Engineer: What surface of the target does this binder cover?

Analyst: A mostly helical patch on a bacterial antibiotic biosynthesis monooxygenase, where hydrophobic side chains lie among polar and charged ones. The structures and binding outcomes here all come from predicted complexes, with nothing measured.

Engineer: The target sequence is: MAISSMILSLSATEAIAANASPMVRIAEIEVDPDQLAAYKAILAEEQEASVRLEPGVLMLHSVAIAAQPNQIRLLEVYADRAAYEAHIRSSHFVKYKTSTERMVRSLKLIETTPILLCAKAAADSKSLVPTCR

The starting design, an 81-residue minibinder, is: QKERIRKEREFLNLAGDLLGGKLTEKEREETIDKLIKGAKELGVELTKEEFEEAAKNDNPESPVYRFIYEVMVEKDELKQQ

The two are predicted to dock like this:
Amino acid sequence: MAISSMILSLSATEAIAANASPMVRIAEIEVDPDQLAAYKAILAEEQEASVRLEPGVLMLHSVAIAAQPNQIRLLEVYADRAAYEAHIRSSHFVKYKTSTERMVRSLKLIETTPILLCAKAAADSKSLVPTCR
Amino acid sequence: QKERIRKEREFLNLAGDLLGGKLTEKEREETIDKLIKGAKELGVELTKEEFEEAAKNDNPESPVYRFIYEVMVEKDELKQQ
């Protein structure tokens, strides 16, 4: 079997990734407490679909404030604004937005300028080098 | 602007009920009838067949999905004013 591919190229060598200007936002979401369990399930499904299906959705991390669990904080990282615009047009985002419209009491989207975005490799990865950008 | 935001919220809630896939056949027909009226009140003519297709297929390019996107964006823009 011929080895015909240069698949071993380093991901860090891709010029587009090196020149990317990520779009980073924080969402502050207040949820009706009576609908919190349903809201969290819908949000989790949408987040999972977004990261799996959209190469431009680089990270979606959501948390509930421990002392105020209907207060949700979401850190969103998109490859660029075009990736964000594709995300909000996606069917999984539209389904999330329409199904949760009555559950959300308030939404605040906060533009940010990232200082540094770092994560460790996944636990099942053989890479020990953290990823920072 | 308050009346338009209210119509948009109502339309989005009905769209969520339709796309959620948990309606009985009778509820689905009633919901589609309301969606047609709501779209017309918001300035767009959409057909029963278009809503039925959107309920079956997750196609973001469909007329219904595109209109829902436009309503979402407009509502959020109006609330900021």

How do they meet?

Analyst: Binder helices 1 and 4 and a loop cover the target from Ile88 to Arg102. Each variant edits the best binder so far, the parent sequence, and is compared with it.

Engineer: How would you characterise the impact of Lys75Tyr on the bound state?

Analyst: The bound state is predicted to be stabilised, and the edit is kept. In helix 4, Lys75 forms a salt bridge with target Glu101. Tyrosine instead lies against that glutamate and hydrogen-bonds to it, while binder Lys79 takes over the salt bridge. The binder seems to gain packing without giving up a charge pair.

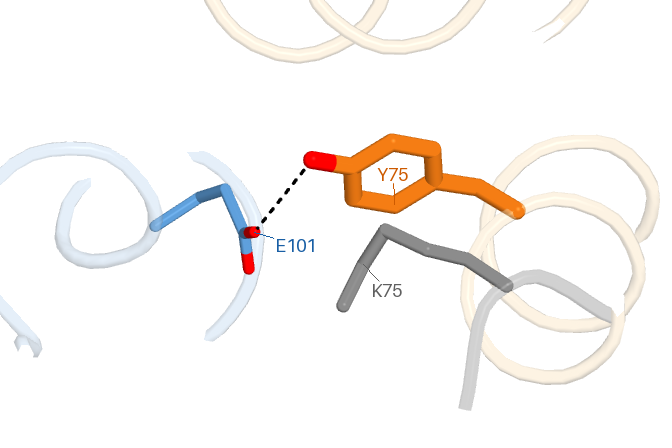
Lys75Tyr beside target Glu101, with the old side chain gray, the new one orange and target residues blue. In every panel, a dashed line is a polar contact in that particular model; the text goes by what most predictions agree on, which may be fewer bonds.

Engineer: Say whether Pro60His with Asp76Gln raises binding.

Analyst: It doesn't; predicted binding falls sharply. In the parent sequence, loop residue Pro60 rests on target Ser90, and Asp76 in helix 4 pairs with target Lys97, though it is also near the like-charged Glu101. The variant cannot be placed reliably on the target. Losing either favorable contact could matter, but the two edits can't be separated.

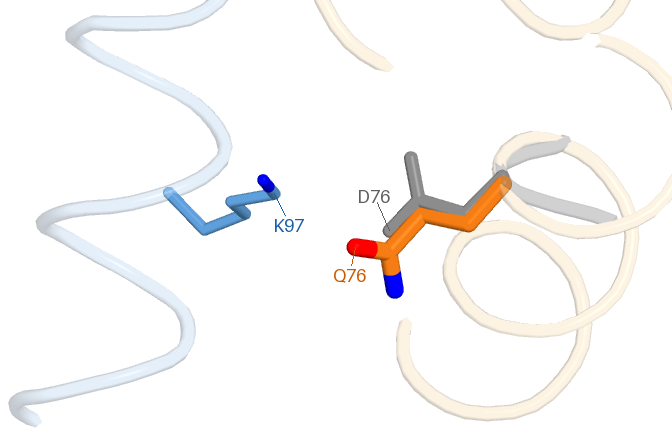
Asp76Gln near target Lys97, with the variant laid onto the parent's pose.

Engineer: Is binding worse or better with Tyr69Phe?

Analyst: Better, by prediction, so it joins the parent sequence. Both rings reach from helix 4 to target Ile88 and Arg89. The unchanged contacts don't explain the gain, though the hydroxyl may be costly to bury there.

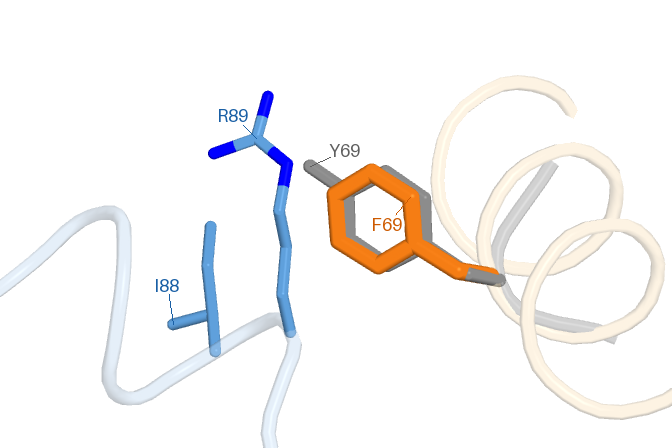
Tyr69Phe beside target Ile88 and Arg89.

Engineer: Can I order Val44Lys without worrying about losing binding?

Analyst: Binding is expected to hold steady. Neither side chain at this loop position makes lasting contact with the target, which probably explains why the added charge is tolerated. The parent sequence keeps valine.

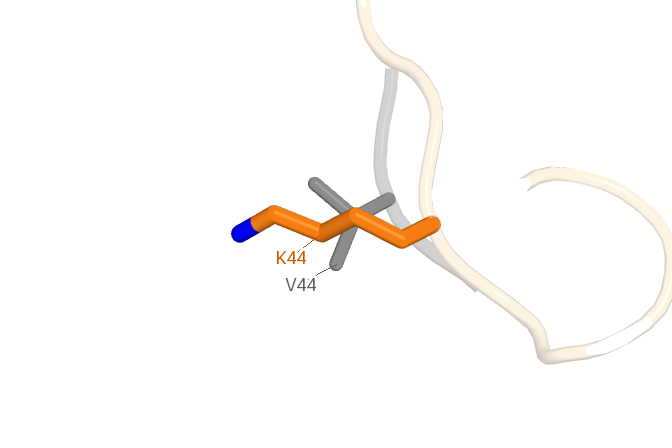
Val44Lys, with no target residue close enough to draw.

Engineer: Quick question: does Arg9Asp make it bind better?

Analyst: No, it is predicted to bind worse. Arg9, in helix 1, pairs with target Glu101 in the starting design, but has no steady contact in the current parent sequence, and aspartate makes none either. Binder Tyr75 loses its hydrogen bond to Glu101, so the cost may be indirect.

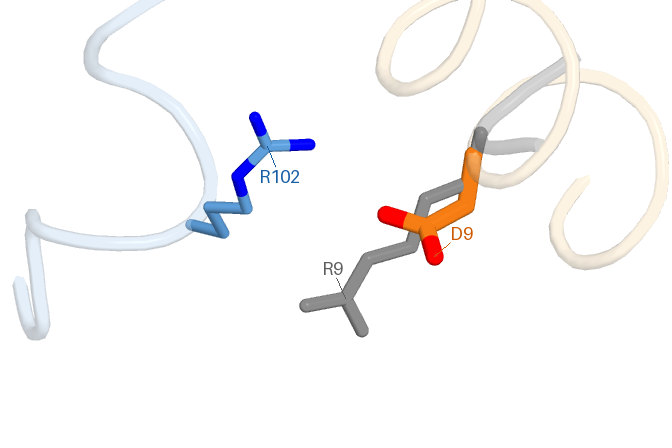
Arg9Asp with target Arg102.

Engineer: Pick the word for binding with Gly16His: stronger or weaker?

Analyst: Much weaker in the prediction. Gly16, in helix 1, just grazes target Thr98 and Ser99, and with histidine no convincing bound arrangement emerges. Glycine's lack of a side chain probably lets the helices approach more closely than a ring would allow.

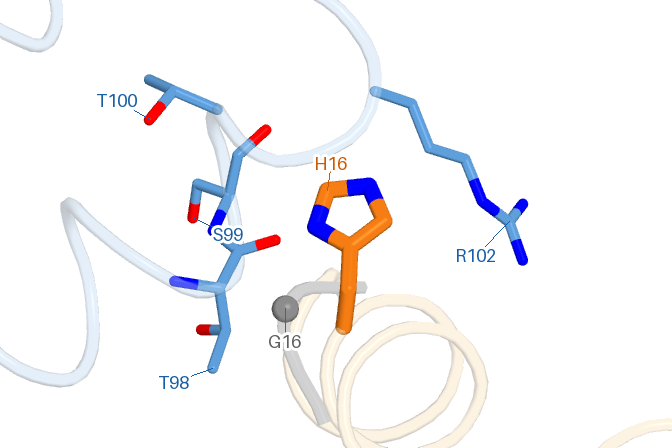
Gly16His with target Thr98, Ser99, Thr100 and Arg102.

Engineer: What do Arg9Gln and Asp58Asn together do to the bound state?

Analyst: They are predicted to destabilise it. Binder loop residue 58 still touches target Ser91, but the neutral amide loses aspartate's salt bridge to target Lys95. Binder position 9 has no steady contact either way, and Tyr75 again loses its hydrogen bond to target Glu101. Either edit, or both, could be responsible.

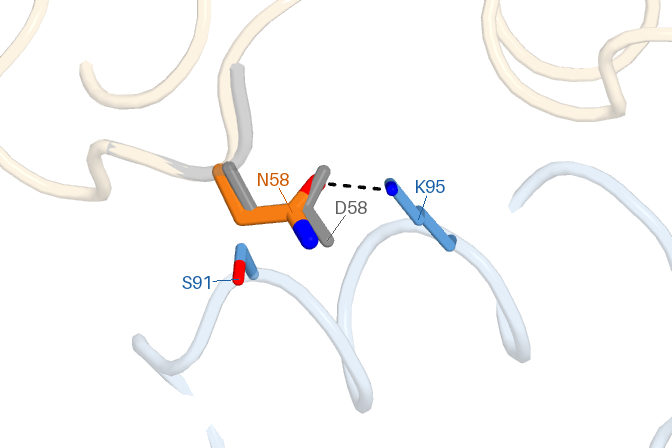
Asp58Asn with target Ser91 and Lys95.

Engineer: Tell me whether Met72Gln raises binding.

Analyst: It doesn't; it lowers modelled binding. Met72, in helix 4, lies against target Phe93 and Lys97. Glutamine touches Lys97 and Thr98 and hydrogen-bonds to the backbone of target Val94. Binder Tyr65 gains contact with target Lys95, while Tyr75 loses its hydrogen bond to target Glu101. The new contacts apparently don't repay putting a polar amide in a largely hydrophobic spot.

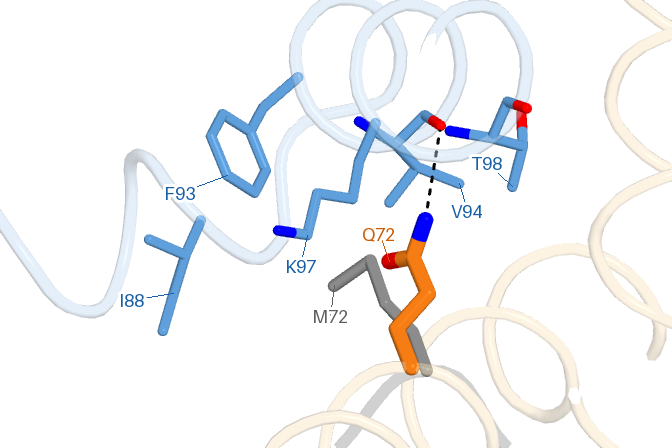
Met72Gln among target Ile88, Phe93, Val94, Lys97 and Thr98.

Engineer: Is binding worse or better with Leu14Trp?

Analyst: Neither; the prediction is about unchanged. Leu14, in helix 1, only brushes target Arg102, and tryptophan makes no lasting contact, so its larger surface seems to go unused. Leucine stays.

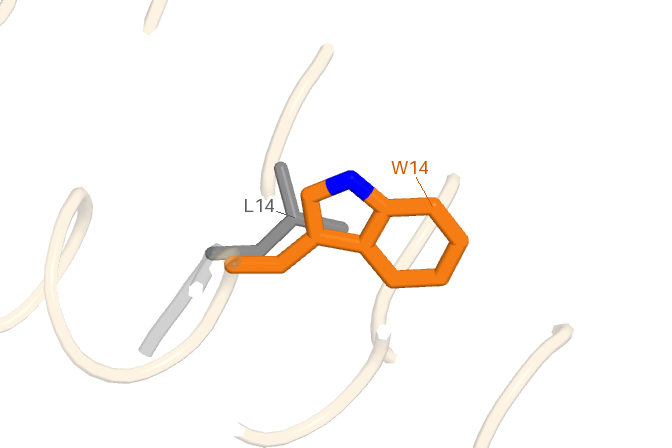
Leu14Trp, with no target residue near enough to show.

Engineer: Could I order Leu14Met without losing binding?

Analyst: Yes, as far as the prediction goes; binding should hold steady. Methionine brushes target Arg102 as lightly as leucine does, suggesting again that this position is peripheral. The parent sequence is unchanged.

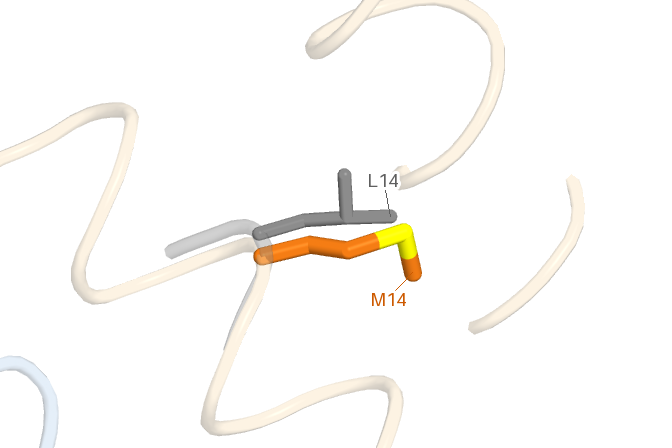
Leu14Met, with no target residue within drawing range.

Engineer: Does Met72Ile make the binder hold the target better?

Analyst: Yes, predicted binding goes up, and the edit is carried forward. The side chain keeps its contact with target Lys97 and trades Phe93 for Val94. Binder Asp76 also no longer sits close to the negative charge of target Glu101. Set beside the glutamine result, this suggests the site prefers a hydrophobic group, with the compact, branched one fitting better.

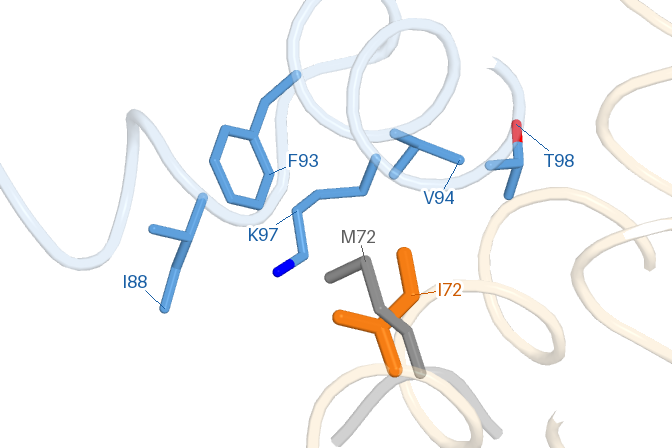
Met72Ile among target Ile88, Phe93, Val94, Lys97 and Thr98.

Engineer: Stronger or weaker with Asp58Tyr?

Analyst: Far weaker, as modelled. The loop loses its salt bridge to target Lys95. Tyrosine hydrogen-bonds to the backbone of target Arg89 and leans on Ser90 and Ser91, and the whole binder shifts. Binder Phe69, Asp76 and Gln80 gain contacts with target Val94, Leu107 and Lys108, respectively, but binder Ala15, Leu19 and Tyr65 come away from target Thr98, Lys95 and Ser91. Making room for the ring seems to unseat the original fit.

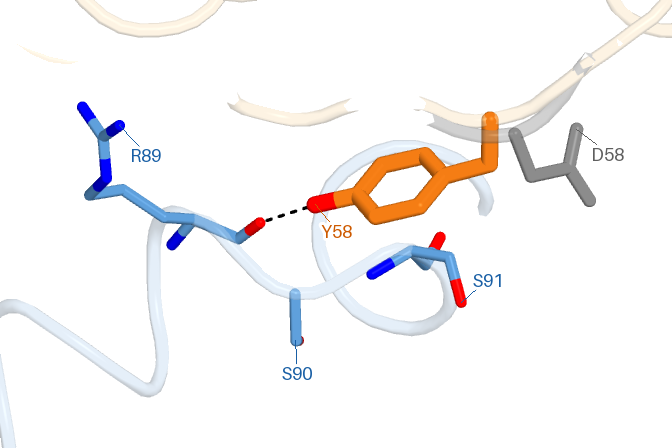
Asp58Tyr with target Arg89, Ser90 and Ser91, the old binder laid onto the new pose.

Engineer: How do Asn13Tyr and Glu50Gln together affect the bound state?

Analyst: It is predicted to be stabilised, and both edits enter the parent sequence. In helix 1, Asn13 touches target Arg102, whereas tyrosine covers both Glu101 and Arg102 and makes a backbone hydrogen bond to the arginine. Binder Asp76 is back near target Glu101. Position 50, in helix 3, has no steady contact before or after. Tyrosine is the likelier contributor, but no variant isolates it.

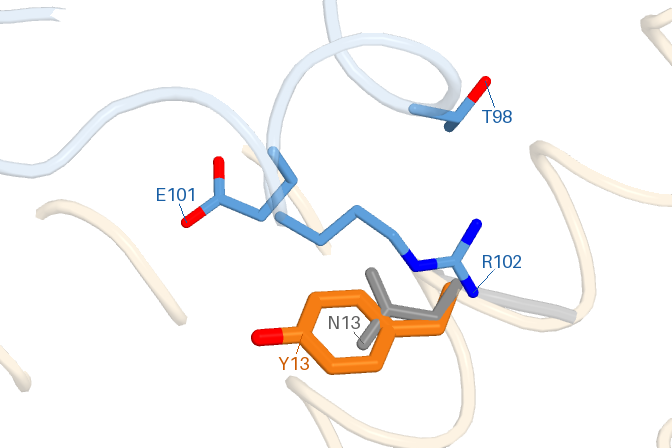
Asn13Tyr with target Thr98, Glu101 and Arg102.

Engineer: Say whether Asp58Ser raises binding.

Analyst: It doesn't; computed binding is about flat, and aspartate stays. Serine replaces the salt bridge to target Lys95 with a hydrogen bond. A small polar group that still engages this lysine appears sufficient, even without a charge.

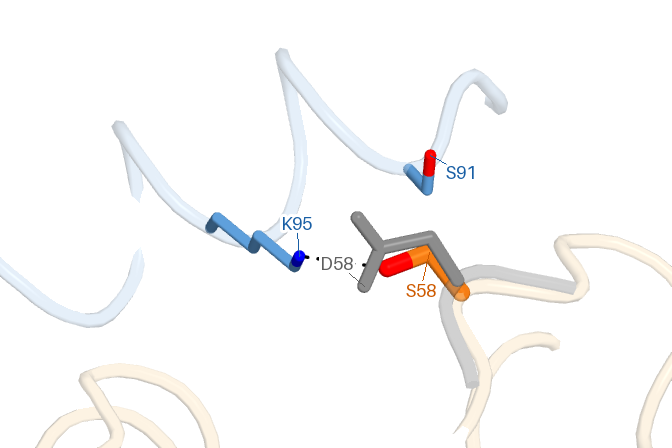
Asp58Ser with target Ser91 and Lys95.

Engineer: Is binding worse or better with Gly16Thr?

Analyst: Predicted to be much worse. Where glycine skims target Thr98 and Ser99, threonine leaves the binder with no dependable placement. It is smaller than histidine and can hydrogen-bond, yet fares similarly, which points to very little room here.

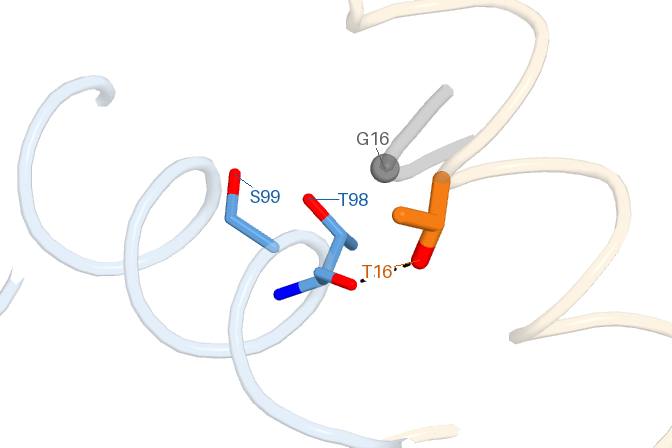
Gly16Thr with target Thr98 and Ser99.

Engineer: Can I order Tyr13Arg and expect to keep binding?

Analyst: No, binding is predicted to drop. Tyrosine's packing against target Glu101 gives way to a salt bridge, and the backbone hydrogen bond to target Arg102 disappears. The new arginine still touches Arg102, bringing two positive charges together. Binder Arg9 gains contact with Glu101 and Asp76 is no longer close to it, but Lys79 loses its salt bridge there. A neutral ring seems better suited to spanning these oppositely charged neighbours.

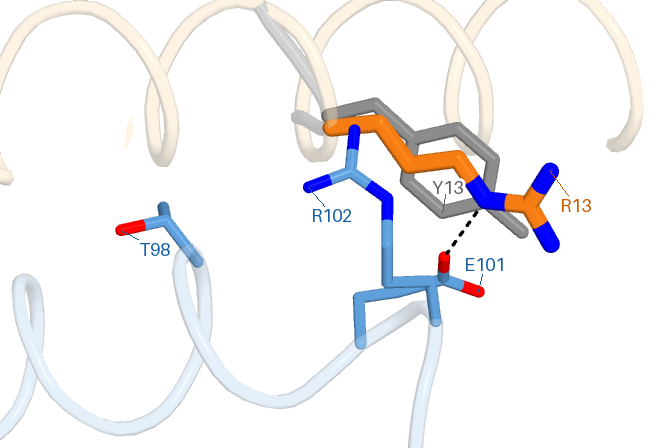
Tyr13Arg with target Thr98, Glu101 and Arg102.

Engineer: Quick question: does Tyr75Asp improve binding?

Analyst: No, it is modelled to bind far worse. In this parent sequence Tyr75 rests against target Glu101, and aspartate puts a negative charge there instead. Repulsion and the missing ring probably account for the drop, even though binder Leu12 gains contact with Glu101 and Asp76 no longer crowds it.

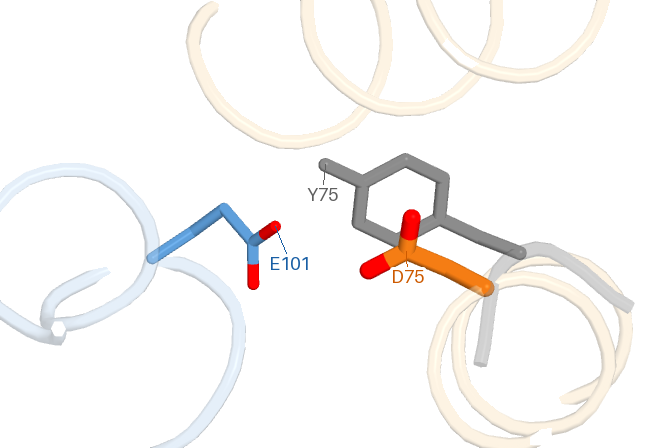
Tyr75Asp beside target Glu101.

Engineer: Which word fits the Asp17Trp variant's binding: stronger or weaker?

Analyst: Weaker, by a large predicted margin. Asp17, in helix 1, forms a salt bridge with target Arg102, while tryptophan finds no steady partner. Binder Tyr13 and Lys79 lose their contacts with target Glu101, and Asp76 no longer lies near it. Binder Arg9 now touches and pairs with Glu101, but also approaches the positive Arg102. Asp17 may help organise this whole charged region.

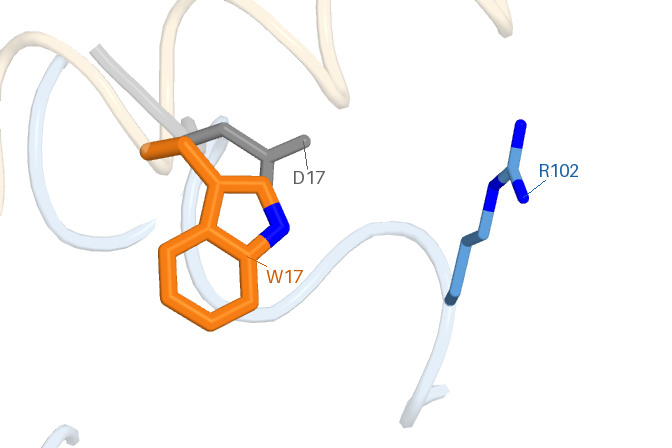
Asp17Trp with target Arg102.

Engineer: Which design comes out best overall?

Analyst: The one carrying Asn13Tyr, Glu50Gln, Tyr69Phe, Met72Ile and Lys75Tyr. It is predicted to bind far better than the start, with a confidently modelled interface.

Its sequence is: QKERIRKEREFLYLAGDLLGGKLTEKEREETIDKLIKGAKELGVELTKEQFEEAAKNDNPESPVYRFIFEVIVEYDELKQQ

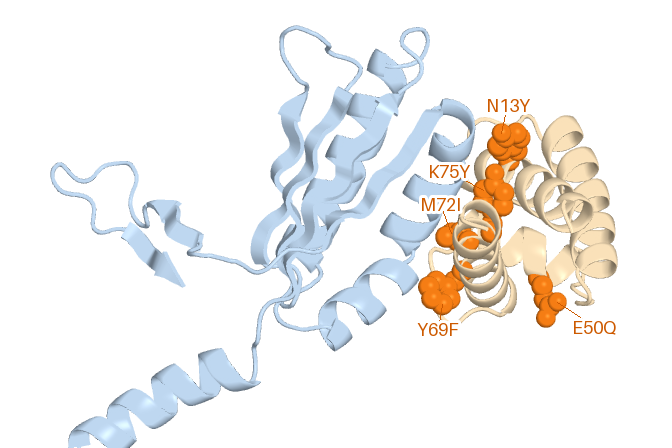
The final complex, with the target pale blue, the binder pale orange and side chains that differ from the start as orange spheres.

Engineer: So what does this target want from a binder?

Analyst: The predictions favor a hydrophobic face on binder helix 4, with Phe69 against target Ile88 and Arg89, and Tyr65, Ile68 and Ile72 around target Val94. On helix 1, they favor glycine at 16, with Ala15 and Leu19 resting on target Thr98 and Lys95.

At target Glu101 and Arg102, they favor tyrosines at binder positions 13 and 75. Complementary charges surround this packing: binder Asp17 meets target Arg102, Lys79 meets Glu101, and Asp76 meets Lys97. Binder position 58 does best with a small partner for target Lys95, either aspartate or serine.

They disfavor anything larger at binder position 16, bulky rings at 17 or 58, a polar amide at 72, a positive charge at 13 and a negative one at 75. Replacing Arg9, or Pro60 and Asp76 together, also looks costly, while the edits at 14 and 44 make little predicted difference.